The target is galectin from Nasonia vitripennis.

Target sequence: MMLTLKTCRIKIGLELVGYVCSVEAPVQQKSFDLFKFGLSNGTKKVMCLIWGKELIDRHQPQVLLNRRLHVNKGLCKSSKFPKLLESQGFLPYEIIIQPNTTFNFFGVHTMLAGPPVVPPRQVNFDTIRDVEGKISIDGHIKAEFSPTASRYQNATYACGSITDGVHKIIVNISNYTVPVEVTRGMAVTVIGNIVNDPSIPLTISCADSTLITLREEEPLPELDLLRANRTLKRRTPPE

Starting minibinder sequence: GLKKLLKKIEKQYKKAKKQYKKSNKNDEIKEYFKYIEKMFKNLKEEFKNGDEDDDFLEEFMDYLLDQIKIFIEELKQ

The two are predicted to dock like this:
Amino acid sequence: MMLTLKTCRIKIGLELVGYVCSVEAPVQQKSFDLFKFGLSNGTKKVMCLIWGKELIDRHQPQVLLNRRLHVNKGLCKSSKFPKLLESQGFLPYEIIIQPNTTFNFFGVHTMLAGPPVVPPRQVNFDTIRDVEGKISIDGHIKAEFSPTASRYQNATYACGSITDGVHKIIVNISNYTVPVEVTRGMAVTVIGNIVNDPSIPLTISCADSTLITLREEEPLPELDLLRANRTLKRRTPPE
Amino acid sequence: GLKKLLKKIEKQYKKAKKQYKKSNKNDEIKEYFKYIEKMFKNLKEEFKNGDEDDDFLEEFMDYLLDQIKIFIEELKQ
């Protein structure tokens, strides 16, 4: 799948081809609806924006993850938040969907020839302090996930925690659209990224709730959960 | 602040509406103007309700201003 971008200060009539790599729930604030989705060619991705209920209703039902999409007559402009977009892996541009923009869907993107996937590094509560990046860790649910809306990201976020019976680790879910069906004490595996901020307790960030999976192991008793209050801090300073 | 941005939007909308009325209105131009008109009416209603310190509202207003300016340029052909 090829995504070709020209100079993007402001360009009318832009033509793009890619696949839907992300979809955000629409934000509705009274009369100002906004729908965001990502369009990728496998190596680069851009954020696409649709403002207004009528235009969103026209396109949103068909904008599904991994569908291949040809966008004709889009508007490309520089983002007001280029560092935020770049931190999420997007080019620092926005593709604005206009009333005369057309979408043509033509299949589904397959992952067989996708970019190399870095496997998560297996860690435990004793070793997690010394690693960076994507990890996998086994533990028990201490605090169940509580959803919180984010004004800045137009996404529902959830915060909870896991424990080994002594220490606890905070777990954040960036896109909490499907509830995690877990209760206190349940054994889980968490796949996520170590948050690179030494000023807070060690925290794992999960992209979505599918990265938390149940393990067949005895739940931790409530008394052990109540006693497991010690936080961890990273030993390796961020760069 | 936002009141100054609203005045900019109102000025551009009035210019767009005047040029739209004089244009050769094909279906694409009519649809584009209706889109702008509805967003502008919604914005005016929001200011009656006093929601002035919303970063989301400012982002919408910047978008609307850009759309109106683009529409004016498309009408010049």

All structures and effects described here were computed rather than measured, with each effect obtained by comparing predicted interfaces.

The first step, Q67→E in the binder's third helix, was predicted to be harmless, and the design ranked about level with the start. The glutamine had formed a hydrogen bond with Q98, on a target loop, and the glutamate kept it. The two side chains are nearly the same shape and both can accept a hydrogen bond, which probably explains why the added charge mattered so little. With nothing gained, Q67 stayed.

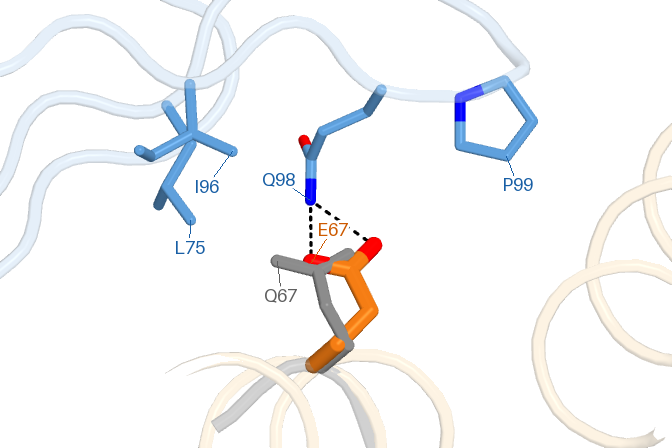
Q67→E beside target L75, I96, Q98 and P99, with the old side chain in gray, the new one in orange and the target's residues in blue. Dashes in these pictures mark polar contacts in a single prediction; the text follows the consensus of the predictions, so the two can differ.

With E45→K + F60→Y, the design ranked higher. Position 45, in the binder's second helix, had made no lasting contact as glutamate, and as lysine it only grazed target S31. At position 60, in the third helix, tyrosine lay against the same target aromatics as phenylalanine had, F32 and W51. Elsewhere, binder Q67 settled against target Q98, while binder Y32 lost its hydrogen bond to that residue. Tyrosine keeps the ring that suits an aromatic surface and adds a polar tip, but the contacts did not reveal which substitution was responsible. Both were carried forward in the best design so far.

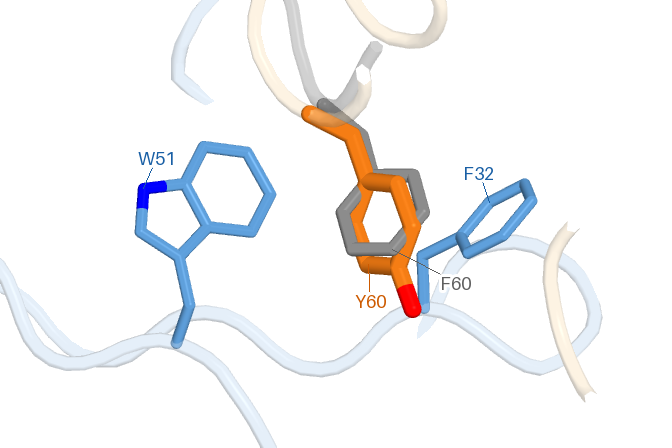
F60→Y with target F32 and W51.

The next substitution, Y63→F in the third helix, was predicted to be helpful. Both rings rested on W51 and I96, nonpolar residues on the target's strands, so the difference came down to a hydroxyl group. A hydroxyl held near such a surface can lose contact with water without finding another partner, and removing it may have spared that cost. There were also changes farther away: binder E28 packed against and hydrogen-bonded to target N100, and binder E31 met target P99, although binder Q67 lost its packing against Q98. F63 was kept.

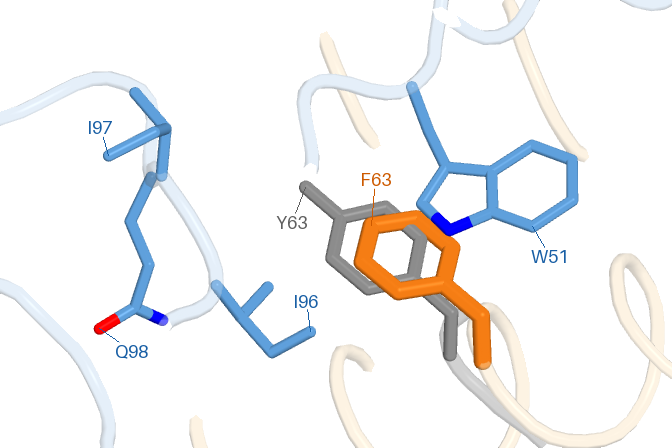
Y63→F among target W51, I96, I97 and Q98.

N42→Q + D66→E ranked far lower than the best design so far. Each substitution lengthened a side chain by one methylene group while preserving its chemistry. In the second helix, position 42 shifted from target S31 to F32. In the third, D66 had formed a salt bridge with target K77, whereas the glutamate lay against target I10 without that bridge. Binder E46 also lost touch with target K30. New contacts, including a salt bridge between binder E52 and target R151, did not make up the difference. The shorter side chains may have matched the distances to their partners better, though the loss could not be assigned to either alone. Neither substitution was retained.

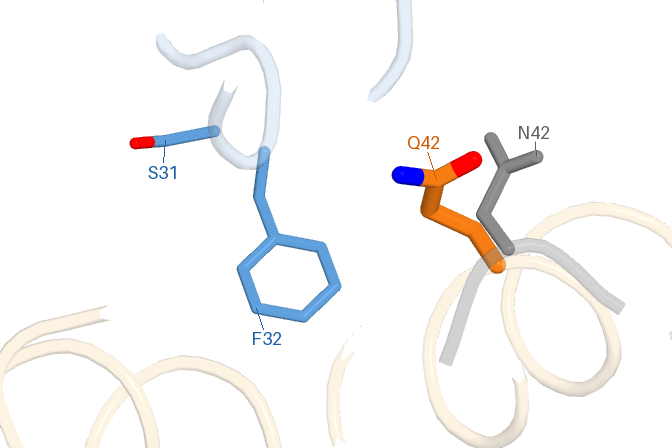
N42→Q next to target S31 and F32.

The design also ranked much lower with Q67→H on its own. Glutamine had supplied a hydrogen bond to target Q98, but with histidine the binder could not be placed reliably on the target, so there were no trustworthy new contacts to compare. Since glutamate had been tolerated here, one possible reading is that the site accepted a flexible polar side chain more readily than a rigid ring. Glutamine remained in place.

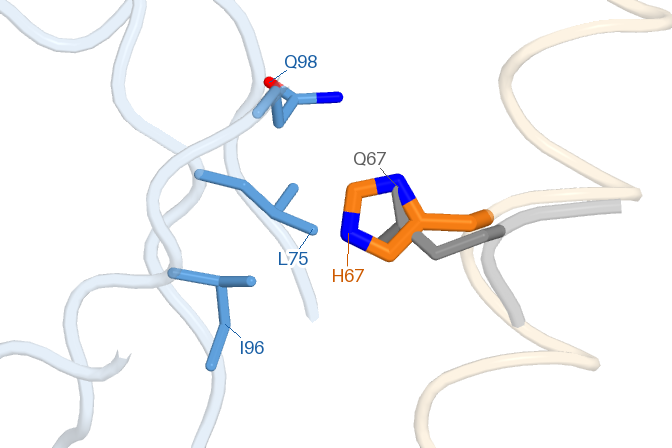
Q67→H with target L75, I96 and Q98.

The step F56→Y + F63→L, both in the third helix, was predicted to be harmful. F56 had nestled among target Q29, F32, L34 and W51. Of these, tyrosine kept only W51, and it reached toward target Q153 instead, perhaps because its hydroxyl was poorly accommodated in the largely nonpolar site. Leucine at 63 still touched target W51 and I96, though it offered a smaller surface than a ring. Binder Y32 gained contact with target N100, and binder E31 lost P99. The displacement at 56 was the more visible change, but either substitution could have contributed, and both phenylalanines stayed.

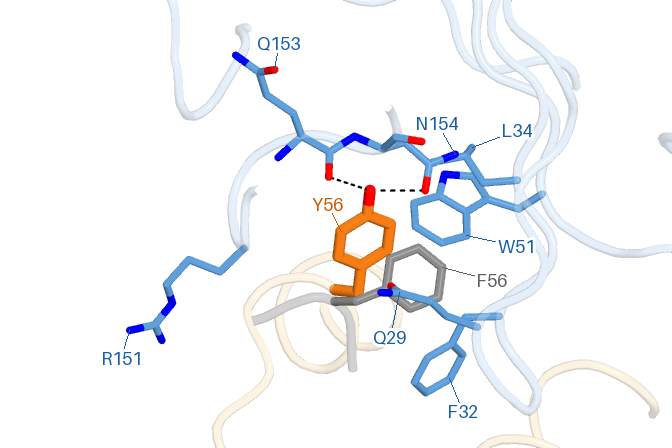
F56→Y with target Q29, F32, L34, W51, R151, Q153 and N154.

L57→Y + E59→K, again in the third helix, lowered the ranking. Tyrosine at 57 rested on target F32 as leucine had. E59 had lain against target W51 close to the like charge of target E94; lysine kept W51, formed a salt bridge with E94, and both packed against and hydrogen-bonded to target Y152. Binder M39 reached W51 as well. In the second helix, however, E28 lost its hold on target N100 and E31 lost P99. Those losses may have outweighed the gains, or the tyrosine may have carried a cost that the contacts did not show. An attractive new charge pair was not enough, and the substitutions were dropped.

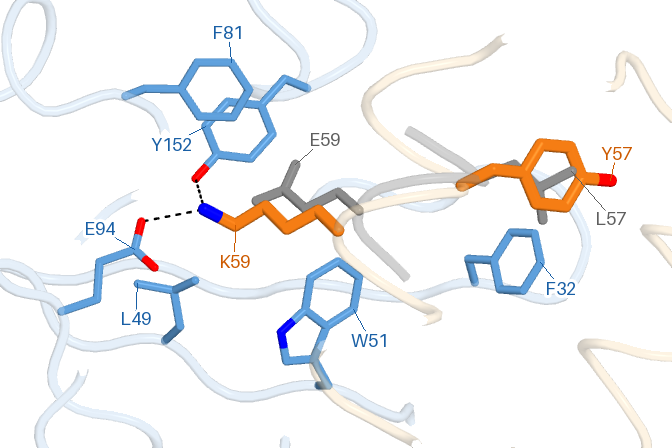
L57→Y + E59→K with target F32, L49, W51, F81, E94 and Y152.

The pair F56→A + E59→P was likewise predicted to be harmful. Alanine reached only target F32, giving up the ring's contacts with Q29, L34 and W51. Proline at 59 touched target W51 and Y152 and removed the charge near E94, but it lacks the backbone NH that a helix uses for hydrogen bonding and may have strained the third helix. The second helix loosened too, with binder E31, Y35 and N42 losing their packing against target P99, W51 and S31, respectively. Lost nonpolar surface and a disturbed helix were both plausible causes. The best design so far was unchanged.

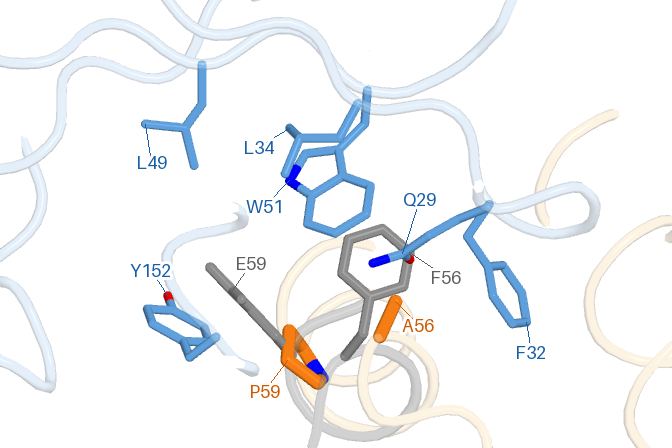
F56→A + E59→P with target Q29, F32, L34, L49, W51 and Y152.

Y60→M left the ranking essentially where it was. Methionine covered target F32 and W51 as tyrosine had, while binder N42 and L43 came against F32 and binder K38 packed against target E54. Its flexible, sulfur-containing side chain is well suited to aromatic faces, and the result suggested that neither a ring nor a hydroxyl was indispensable at 60. As it brought no advantage, Y60 was retained.

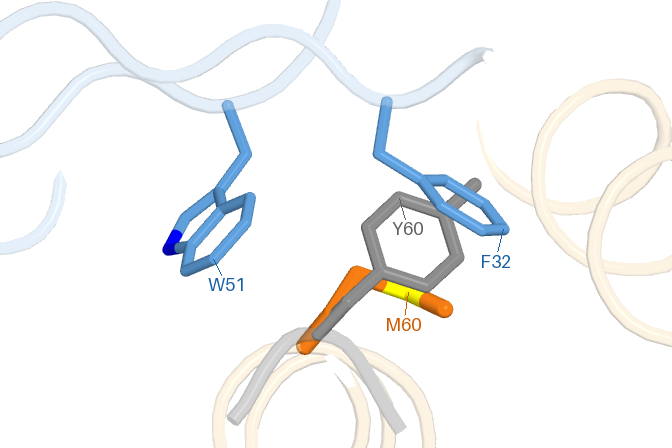
Y60→M against target F32 and W51.

A higher ranking followed L57→F + Q67→T. Phenylalanine at 57 kept leucine's partner, target F32, now meeting it with an aromatic ring. Threonine at 67 preserved the hydrogen bond to target Q98 with a shorter side chain. Around them, binder Y32, M39 and D55 gained contacts with target N100, G52 and F81, respectively, while binder E28 lost its hydrogen bond to N100 and binder E31 slipped off P99. The pattern suggested a small reseating of the binder, for which neither substitution could be credited separately. Both became part of the best design so far.

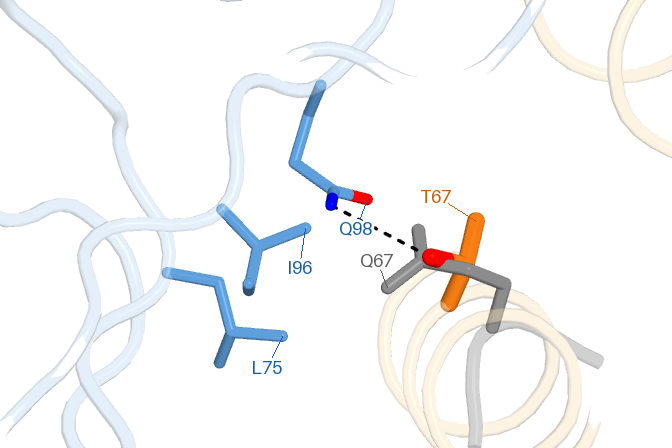
Q67→T near target L75, I96 and Q98.

The combination E46→K + D66→F was predicted to be harmful. E46, in the second helix, had lain along target K30, S31 and F32 and hydrogen-bonded to both the side chain and the backbone of S31. Lysine, which cannot accept hydrogen bonds as a carboxylate does, kept only the contact with F32. Phenylalanine at 66 packed against target I10 and K77 but could not form the salt bridge, and binder D62 paired with K77 instead. Binder N42 and F56 also lost target S31 and Q29, respectively. The loss of well-placed acidic groups was a likely explanation, and E46 and D66 were left as they had been.

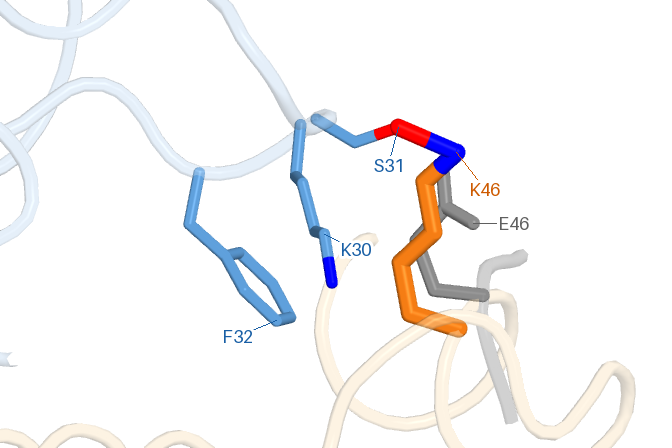
E46→K beside target K30, S31 and F32.

Y60→F + T67→Q, which restored the starting residues at both positions, ranked lower. Their direct contacts were unchanged: position 60 still met target F32 and W51, and position 67 still hydrogen-bonded to target Q98. Binder E28 regained its hydrogen bond to target N100, but the recently acquired contacts of binder Y32, M39 and D55 disappeared, with M39 moving from target G52 to W51. Since F57 was still present, it was evidently not sufficient to maintain that arrangement. Y60 and T67 were kept, although their separate contributions remained unresolved.

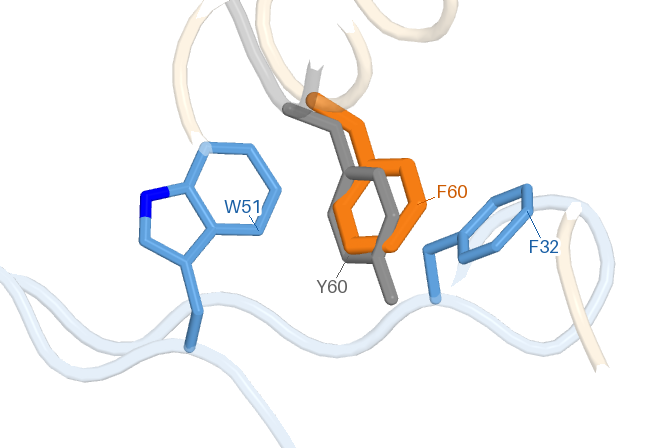
Y60→F with target F32 and W51.

The ranking also fell with E31→K + Y60→W. In the second helix, E31 had formed a salt bridge with R58 on a target helix, and lysine, bearing the same charge as arginine, found no stable partner. Tryptophan at 60 still lay against target F32 and W51, but binder Y35 lost its packing on W51, possibly through crowding by the larger ring. Binder M39 gained contact with W51, and binder D62 packed against target K80. Either the charge reversal or the added bulk could have accounted for the decline, and neither was adopted.

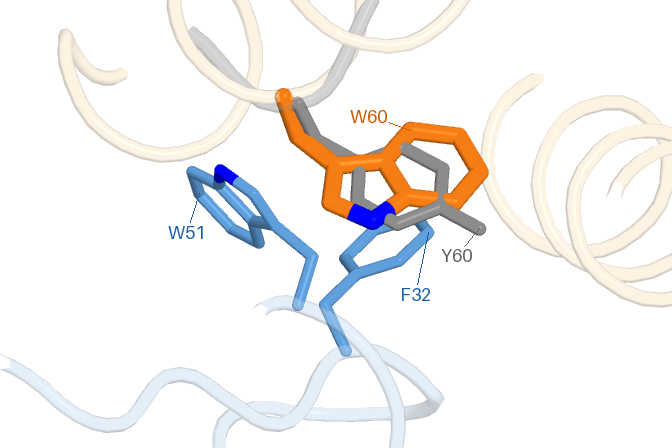
Y60→W against target F32 and W51.

K3→D, in the binder's first helix, was predicted to be harmless. Neither lysine nor aspartate made a persistent contact with the target, so this charge reversal had no interface pairing to disrupt. It brought no gain either, and K3 stayed.

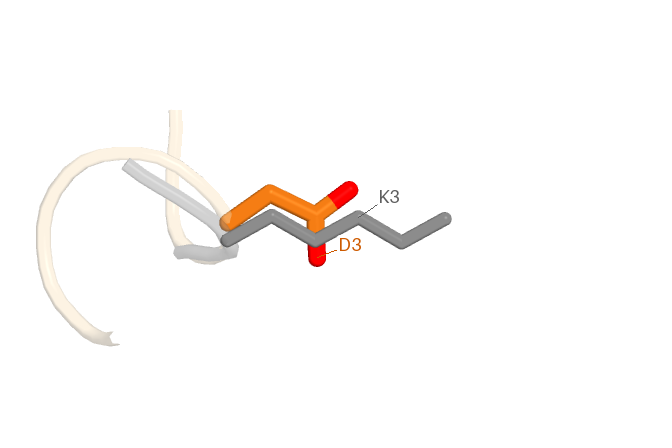
K3→D, with no target residue near enough to be drawn.

With L2→F, the design ranked about the same. This position in the first helix was also clear of the target before and after the substitution, leaving the added ring with no target surface to cover. Leucine was retained.

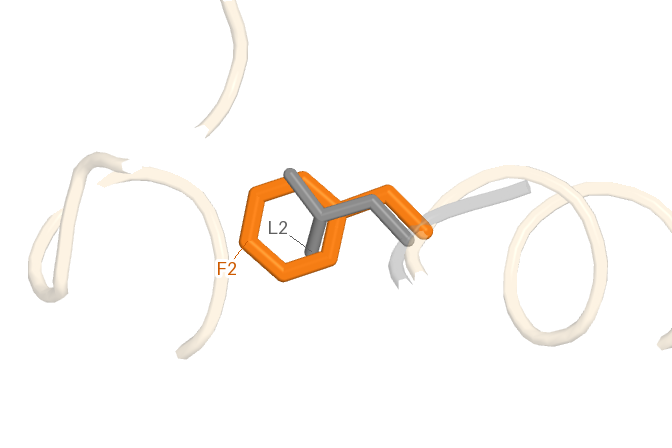
L2→F, with no target residue close enough to appear.

K4→Q made no appreciable difference to the ranking. It exchanged a positive charge for a neutral amide in the first helix, where neither side chain engaged the target, and it was not carried forward.

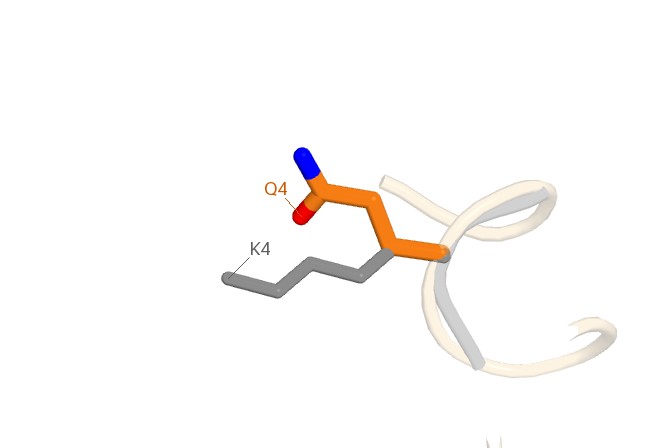
K4→Q, with no target residue within drawing range.

The best design overall carried E45→K + L57→F + F60→Y + Y63→F + Q67→T. It ranked far higher than the start and had a confidently predicted interface, though whether it binds in reality is unknown.

Final minibinder sequence: GLKKLLKKIEKQYKKAKKQYKKSNKNDEIKEYFKYIEKMFKNLKKEFKNGDEDDDFFEEYMDFLLDTIKIFIEELKQ

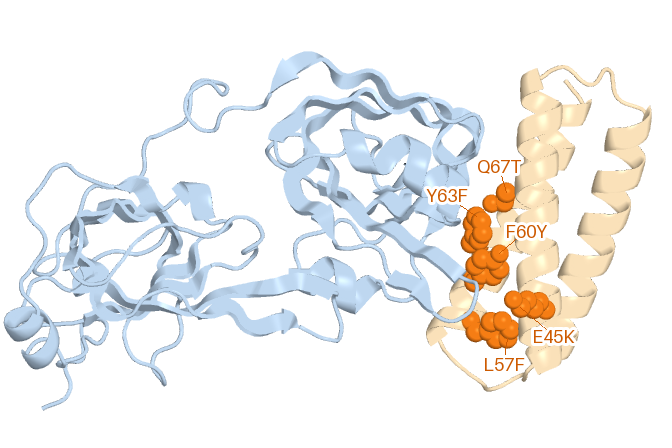
The whole final complex, with the target in pale blue, the binder in pale orange and the side chains that differ from the start as orange spheres.

The predictions favored a binder whose second and third helices covered the nonpolar surface formed by target F32, L34, W51 and I96. Phenylalanines at binder positions 56, 57 and 63 served this surface, with the preference for phenylalanine over tyrosine at 63 the only gain traced to a single substitution. Position 60 accepted tyrosine or methionine about equally. Binder Y35, which packed against target W51, L55 and P99 and hydrogen-bonded to the W51 backbone, and binder I70, against target I12 and L75, extended the interface but were never varied.

Around this center, the favored design had polar side chains of suitable charge and reach: binder E31 for target R58, E46 for the loop at S31, N42 beside S31, D66 for K77, and threonine at 67 for Q98. Binder K38 also paired with target E54, and binder E58 and D62 with target K80, although these positions went untested.

The clearest thing to avoid was histidine at 67. With less certainty, because the substitutions came in pairs, the predictions also disfavored tyrosine or alanine at 56, tyrosine at 57, lysine or proline at 59, tryptophan at 60, leucine at 63, charge reversal at 31 or 46, lengthening 42, and replacing the aspartate at 66. Substitutions at the start of the first helix offered no predicted benefit.